Mutating a minibinder against peptide deformylase

The starting design is a 69-residue minibinder that rests its first helix on peptide deformylase from Lactobacillaceae and reaches into the enzyme with the loop between its second and third helices. All structures and changes in binding described here are computed predictions, not experimental measurements.

Target sequence: MEDITRDGNPVLRAKAKPVTFPLDLEIKKLGHRMLEFLEVSQDKEKNETYHLRPGVGLAGPQVNKSLQMTALLIPSLNPEEDSKPYFRGIVYNPKITRESMKRAALETGEGCLSKDEDTPGIVLRADKITVDYDDENGEHHSIRLKDYPAIVFQHEIDHLKGIMYYDHINELDPWAVSEDVVLIK

Starting binder: QSIFIRAYRLYRKLMESEEINEKLFEEFMKLFKESMEELENGDYKFLGGMPKELLERELEEVKEKRKKQ

The two are predicted to dock like this:
């Protein structure tokens, strides 16, 4: 398993470098290990065995690589009808090309594998986004996301910019939220 | 309003007071129990701030302050 970079390490605050294609073999292998880490973390038997928090995203800086890459494993939004993950893959050079004015947040706040103790509070994000990214073969994709998946992608893309989720929390009133914010369970 | 947001606000009110108000403590205990039940029974995504651990830490802090007053 990869060692997870802990908060305070300067690599988490650096702006990550874009990747170029074709990918070096070691970068491709790293992406697959990052994705495997998420799969193990979400497997109930394995995460108990290895004492892992379940995770949906893991960015390059979190494995001590200042590169624009992130693994994402977002579970099905409707597991009773479709067990297939909403999104599974390794995303390279992602860029948010559109953001809604409408804001959203997870009602429970956010957490990060790089922090031992999560910082409490609401993290305001765009409710809807469009993300352009490359896959491991260098092929371009454009995806529209809303609600939970949009929050996850924004969280991971922030890591590539050296931004931690707690940077967005209102220190004076961490749970302050206006009525027009979409609160996501 | 989110039950987790309500629980945090009450925790903060209890911790900012010079002494724990017992009626508010009882209200917090009820809200804590309801929040833990919701976490046990609900569909929770994996990005959240691990609200079980947060709620448990908040409870311990309130109990410790109450014990010392």
């Amino acid at each position: 398993m990869e060692d997870i970079t802990r908060d305070g390490n300067p690599v988490l605050r650096a702006k990550a470098k874009p990747v170029t294609f074709p990918l070096d073999l070691e970068i491709k292998k790293l992406g697959h290990r990052m994705l495997e880490f998420l799969e193990v973390s979400q497997d109930k038997e394995k995460n108990e065995t290895y004492h892992l928090r379940p995770g949906v995203g893991l960015a390059g800086p979190q494995v001590n690589k200042s590169l624009q890459m992130t693994a994402l494993l977002i579970p099905s939004l409707n597991p009773e009808e479709d067990s297939k993950p909403y999104f599974r893959g390794i995303v390279y050079n992602p860029k948010i090309t559109r953001e809604s004015m409408k804001r959203a947040a997870l009602e429970t706040g956010e957490g990060c594998l790089s922090k031992d103790e999560d910082t409490p509070g609401i993290v305001l994000r765009a409710d809807k986004i469009t993300v352009d990214y490359d896959d491991e073969n260098g092929e371009h994709h454009s995806i529209r996301l809303k609600d939970y998946p949009a929050i996850v992608f924004q969280h991971e893309i922030d890591h590539l910019k050296g931004i931690m989720y707690y940077d967005h929390i209102n220190e004076l009133d961490p749970w302050a939220v206006s009525e027009d914010v979409v609160l996501i369970k | 309003q989110s039950i987790f947001i309500r629980a945090y606000r009450l925790y903060r009110k209890l911790m900012e007071s010079e002494e724990i108000n017992e009626k508010l403590f009882e209200e917090f205990m009820k809200l804590f129990k309801e929040s833990m039940e919701e976490l046990e029974n609900g569909d929770y995504k994996f990005l959240g701030g691990m609200p079980k651990e947060l709620l448990e830490r908040e409870l311990e802090e309130v109990k410790e302050k109450r014990k010392k007053q």

At the binder's N-terminal end, Ser2 hydrogen-bonds to target Glu107, Phe4 lies against Glu107 and Thr108, and Ile5, Tyr8 and Arg9 gather around target Trp175. Glu38, on the second helix, pairs with target Lys185. The binder's loop presents Lys45, Phe46 and Leu47, while Pro51 and Leu54 on the third helix meet target Thr108 and Pro120. Each trial mutates the incumbent, the best design so far.

Trial 1. L47A is predicted to bind more weakly than the starting design. Binder Leu47 sits among target Val56, Leu106, Glu110, Ile151, Val152 and His155, its backbone hydrogen-bonded to Gly111 and Tyr148. The variant cannot be placed reliably, but alanine presumably leaves much of this largely nonpolar pocket empty.

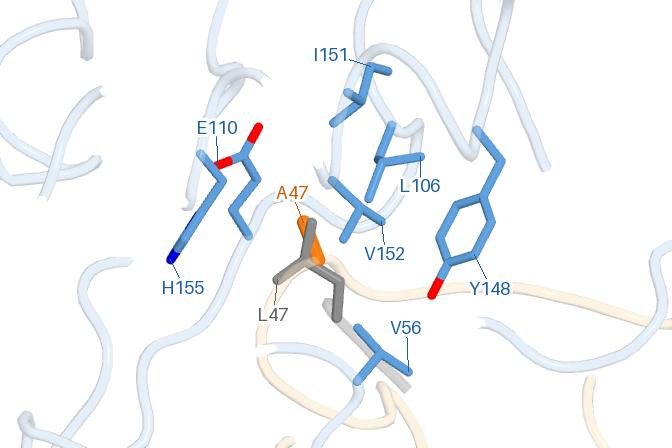
L47A, with the old side chain in gray, the new one in orange, and target residues including Val56, Leu106, Ile151 and His155 in blue. Each close-up shows one of several predicted models, with close polar atoms joined by dashes; only those that persist from model to model count as bonds in the text.

Trial 2. K45R and R57P together weaken predicted binding. Binder Lys45 leans on target Tyr148, whereas Arg57 has no consistent partner, and the variant's contacts are uncertain. Proline lacks the amide hydrogen a helix needs and may distort the third helix, but its effect cannot be separated from that of K45R.

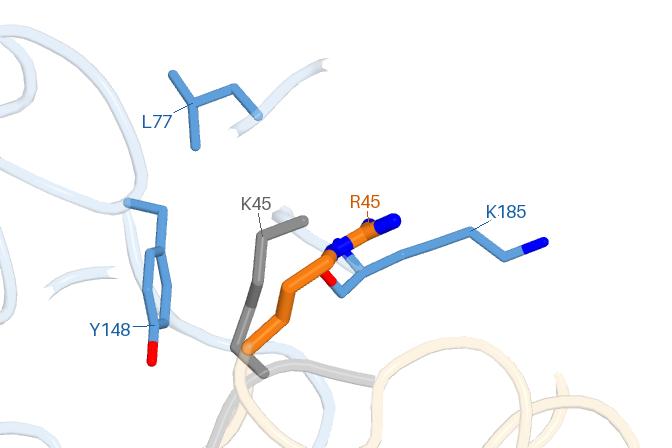
K45R beside target Leu77, Tyr148 and Lys185.

Trial 3. With Y44D, the design is expected to bind more weakly. Binder Tyr44 only grazes target Lys185, and no dependable pose emerges for the variant, so the contacts explain little. The ring may support the binder's loop, or aspartate may be unwelcome near target Glu107.

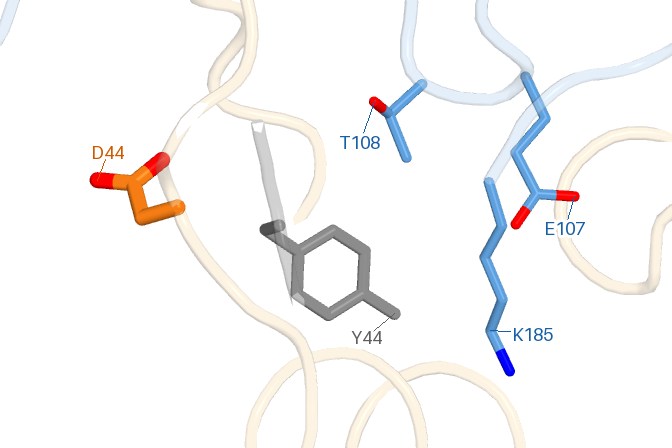
Y44D with target Glu107, Thr108 and Lys185.

Trial 4. S2D is predicted to bind more weakly than the incumbent. Binder Ser2 nestles against target Glu107 and hydrogen-bonds to it; where the aspartate goes is unclear. The close approach may call for a small side chain, and repulsion between carboxylates could add to the cost.

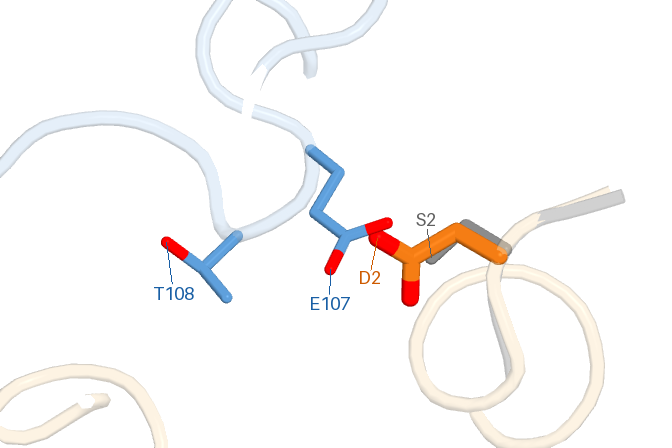
S2D, laid onto the earlier design's pose, near target Glu107 and Thr108.

Trial 5. Combining E38Y with M50N gives weaker predicted binding. Binder Glu38 forms a salt bridge with target Lys185, although it also lies near the like-charged Glu107, and Met50 just brushes target Arg53 and Asp118. Tyrosine removes both the attraction and the repulsion. Losing the bridge may matter more, but with two mutations and an unsettled pose, neither can be blamed alone.

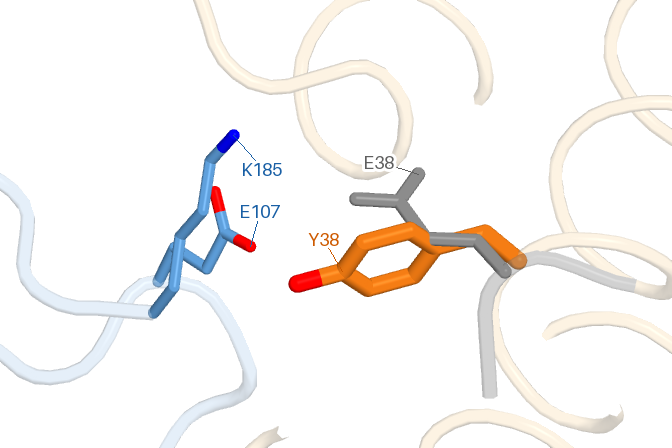
E38Y alongside target Glu107 and Lys185.

Trial 6. The G48R variant is modelled as binding more weakly. Binder Gly48 lies at the edge of contact with many target residues, including Arg53, Leu106 and the stretch from Thr108 to Gly111. The arginine has no trustworthy placement, but such enclosed surroundings suggest little room for it. The loop may also need glycine's backbone freedom.

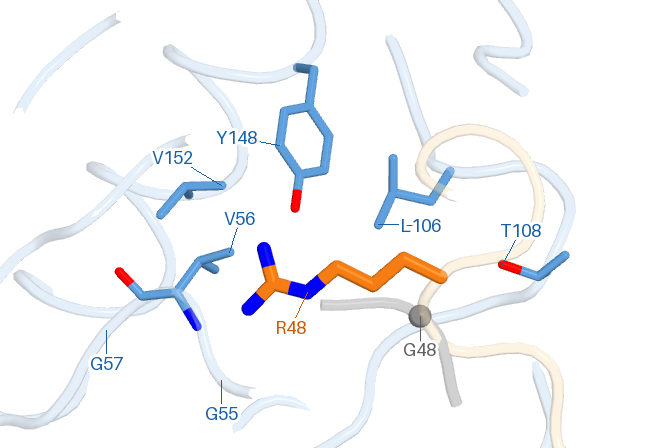
G48R, superimposed on the earlier design's pose, among target residues including Val56, Leu106, Tyr148 and Val152.

Trial 7. L47K is predicted to bind more weakly. Binder Leu47 offers a branched hydrocarbon to target Leu106, Ile151 and Val152, whereas lysine would bring a charge that is costly to remove from water. A poorer match in shape and polarity is the likely reason, though the new contacts are unresolved.

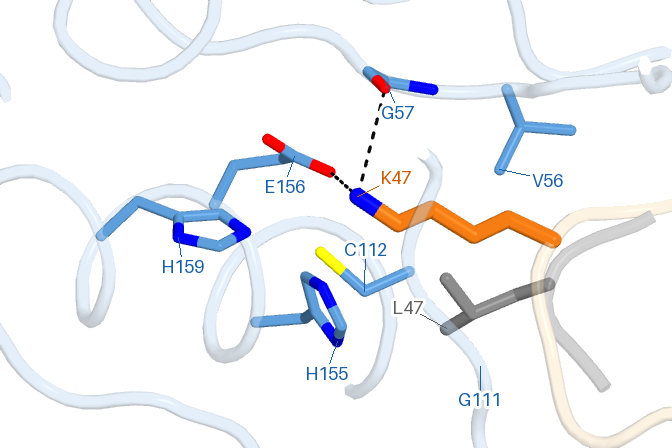
L47K with target residues including Cys112, His155, Glu156 and His159.

Trial 8. K45S with G48Y lowers predicted affinity, and the starting design remains the incumbent. Serine would shorten the binder side chain that reaches target Tyr148, while tyrosine would put a ring into the confined space around binder Gly48. Crowding would agree with trial 6, but the pose is uncertain and either mutation could contribute.

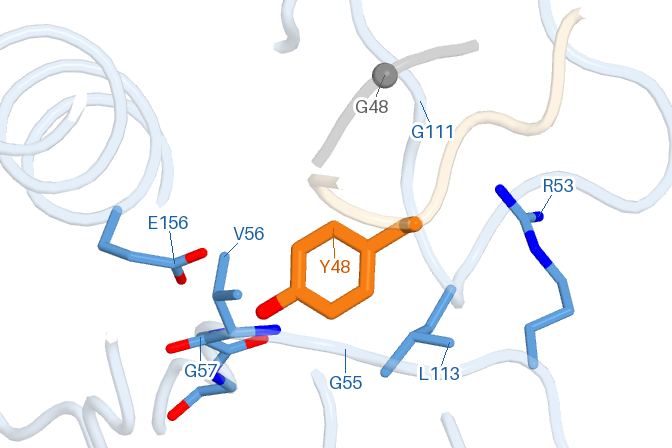
G48Y, laid onto the earlier design's pose, with target residues including Arg53, Val56, Leu58 and Leu113.

Trial 9. R12H is predicted to bind more tightly and becomes the incumbent. Binder Arg12, on the first helix, skims target Leu172, Asp173 and Pro174, and His12 keeps no steady contact, so local interactions do not explain the gain. Elsewhere, binder Phe4 trades target Glu107 for Trp175, Tyr44 now touches and hydrogen-bonds to Glu107, and Leu47 loses target Val56. The binder may be seating itself a little differently.

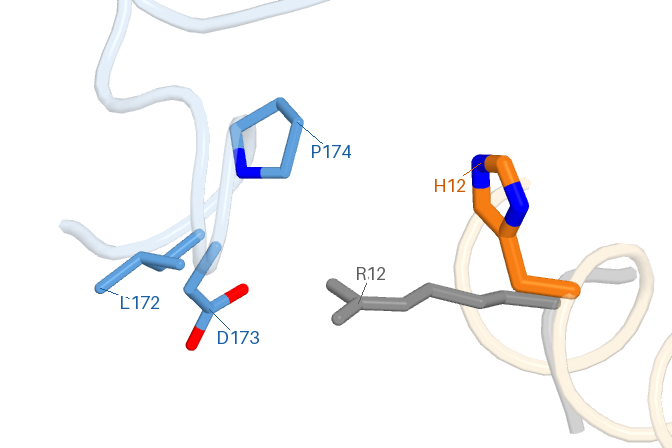
R12H near target Leu172, Asp173 and Pro174.

Trial 10. L47F is predicted to bind far more weakly than the new incumbent. There, binder Leu47 fits against target Glu110, Ile151, Val152 and His155 and keeps its backbone bond to Gly111. The variant finds no convincing pose. Taken with alanine and lysine, this suggests that the pocket selects for leucine's size and shape as well as its nonpolar character.

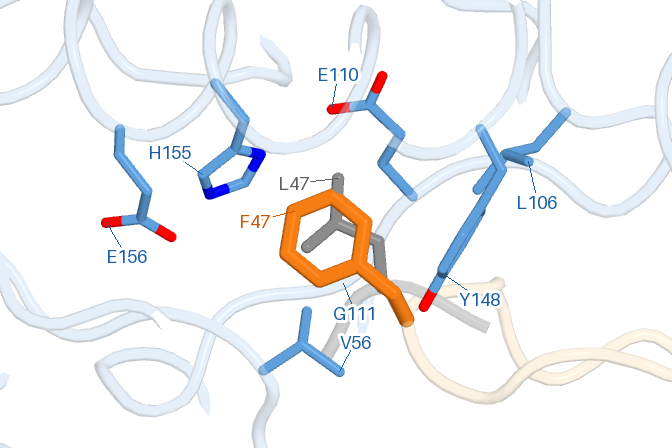
L47F amid target residues including Val56, Leu106, Glu110 and His155.

Trial 11. S2N brings a large drop in predicted affinity. Binder Ser2 still touches target Glu107 in this incumbent, though without the hydrogen bond, and the asparagine's contacts cannot be assigned. Since asparagine is neutral and about as large as aspartate, size looks a better common explanation than charge.

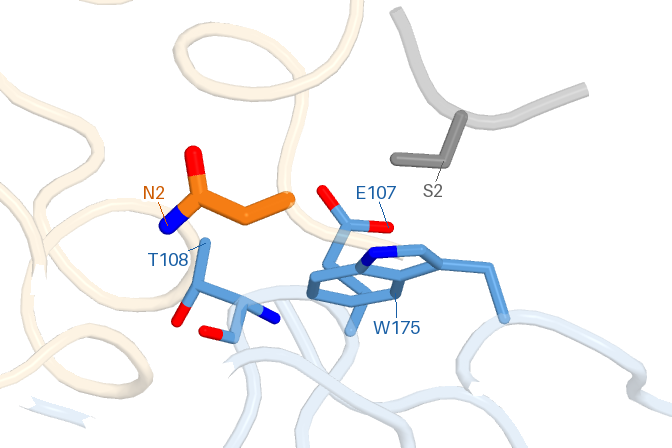
S2N, overlaid on the earlier design's pose, with target Glu107, Thr108 and Trp175.

Trial 12. With S2K, the design is expected to bind far more weakly. Lysine could in principle turn the serine's contact with target Glu107 into a salt bridge, but no reliable pose supports that. Negative, neutral and positive replacements have all lost, which points to serine's small size, or perhaps its ability to cap the start of the binder's first helix.

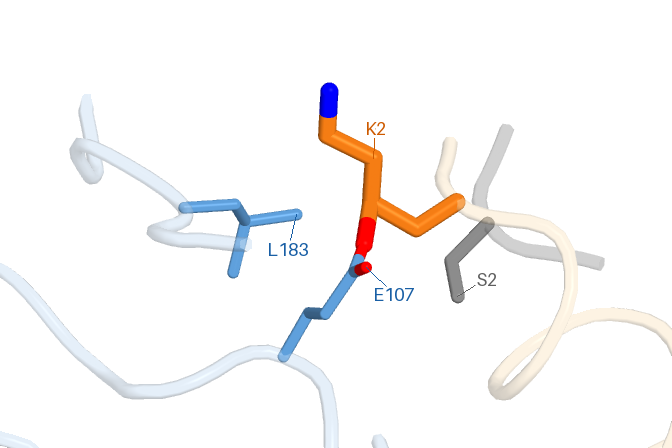
K replacing S in S2K, beside target Glu107 and Leu183.

Trial 13. The pair F46L and M50F is predicted to bind far more weakly. In the incumbent, binder Phe46 hydrogen-bonds through its backbone to target Tyr148, while Met50 lies along target Arg53 and makes a backbone bond to Asp118. A rigid ring at position 50 or a differently branched side chain at 46 might disturb this loop. The variant's placement is doubtful, and the two effects cannot be separated.

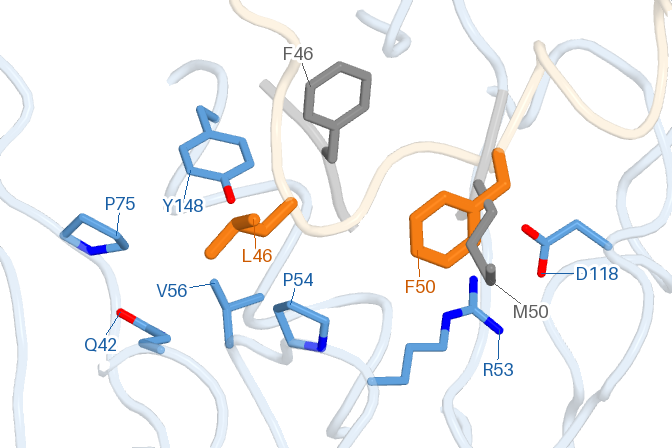
F46L and M50F with target residues including Arg53, Pro54, Asp118 and Tyr148.

Trial 14. Y8M with M50Q is predicted to bind more tightly, and both join R12H in the incumbent. Binder Met8 keeps the tyrosine's contact with target Trp175 but gives up Pro120. Gln50 retains the methionine's contacts with target Arg53 and Asp118 and adds a hydrogen bond to the backbone of Asp116. Binder Ile5 also gains target Glu107 and Leu183, and Phe46 gains Pro54, while Tyr44 lets go of Glu107. Glutamine, with methionine's reach and a polar tip, plausibly suits this charged patch, although neither mutation is tested alone.

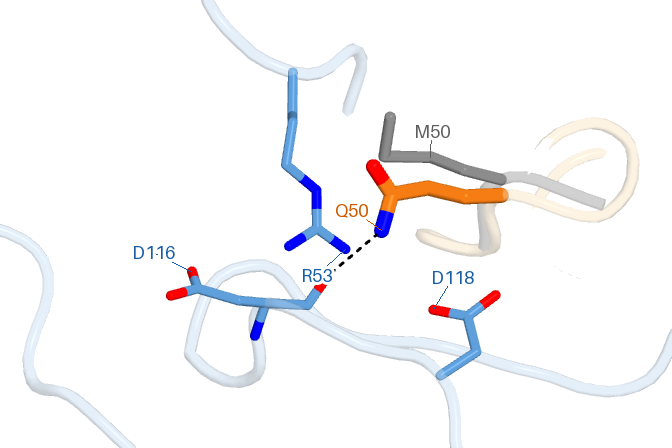
M50Q with target Arg53, Asp116 and Asp118.

Trial 15. F46V tightens predicted binding and is kept. Binder Val46 gives up the ring's contacts with target Pro54 and Gly55 but preserves the backbone hydrogen bond to Tyr148, and binder Gly48 gains a main-chain bond to target Cys112. A compact, beta-branched residue may favor an extended loop that pairs better with the target's backbone. The ring is evidently dispensable in this setting, so the loss in trial 13 may reflect leucine's shape or M50F.

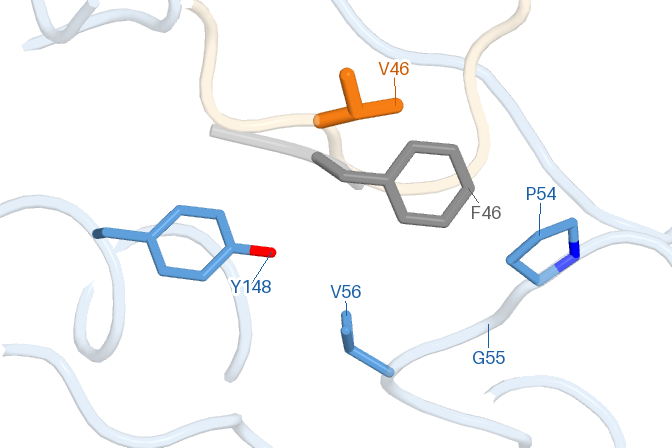
F46V beside target Pro54, Gly55, Val56 and Tyr148.

The best design overall carries Y8M, R12H, F46V and M50Q. It is predicted to bind far more tightly than the start, and its interface is modelled with confidence.

Final binder: QSIFIRAMRLYHKLMESEEINEKLFEEFMKLFKESMEELENGDYKVLGGQPKELLERELEEVKEKRKKQ

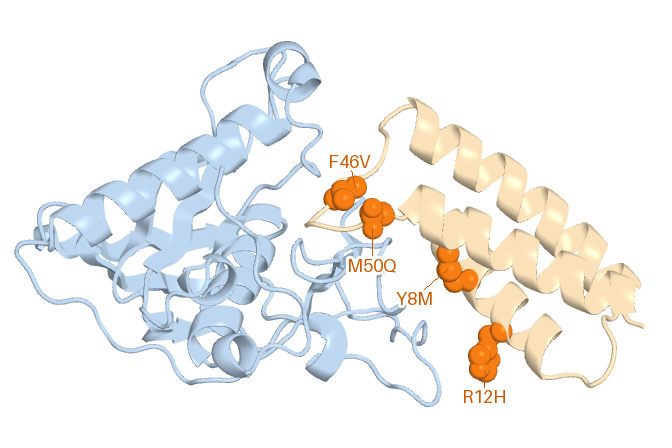
The final complex, with the target in pale blue, the binder in pale orange, and the side chains that differ from the start as orange spheres.

Against this target, the predictions favor a loop that puts Leu47 into the pocket formed by target Leu106, Glu110, Ile151, Val152 and His155, held by backbone hydrogen bonds to Tyr148, Gly111, Cys112 and Arg53. Around that leucine, the favored binder has compact valine at 46, glycine at 48 and glutamine at 50, the last supported only jointly with Met8. A second patch gathers binder Phe4, Ile5, Met8 and Arg9 around target Trp175, largely through nonpolar contact, with small Ser2 against Glu107 and histidine preferred to arginine at 12 for unclear reasons. Binder Tyr44 is worth keeping near target Glu107 and Lys185; so are Lys45 against Tyr148 and Glu38 opposite Lys185, though their evidence comes from paired mutations. The predictions argue against alanine, lysine or phenylalanine at 47, bulk at 48, larger residues at 2 whatever their charge, and aspartate at 44.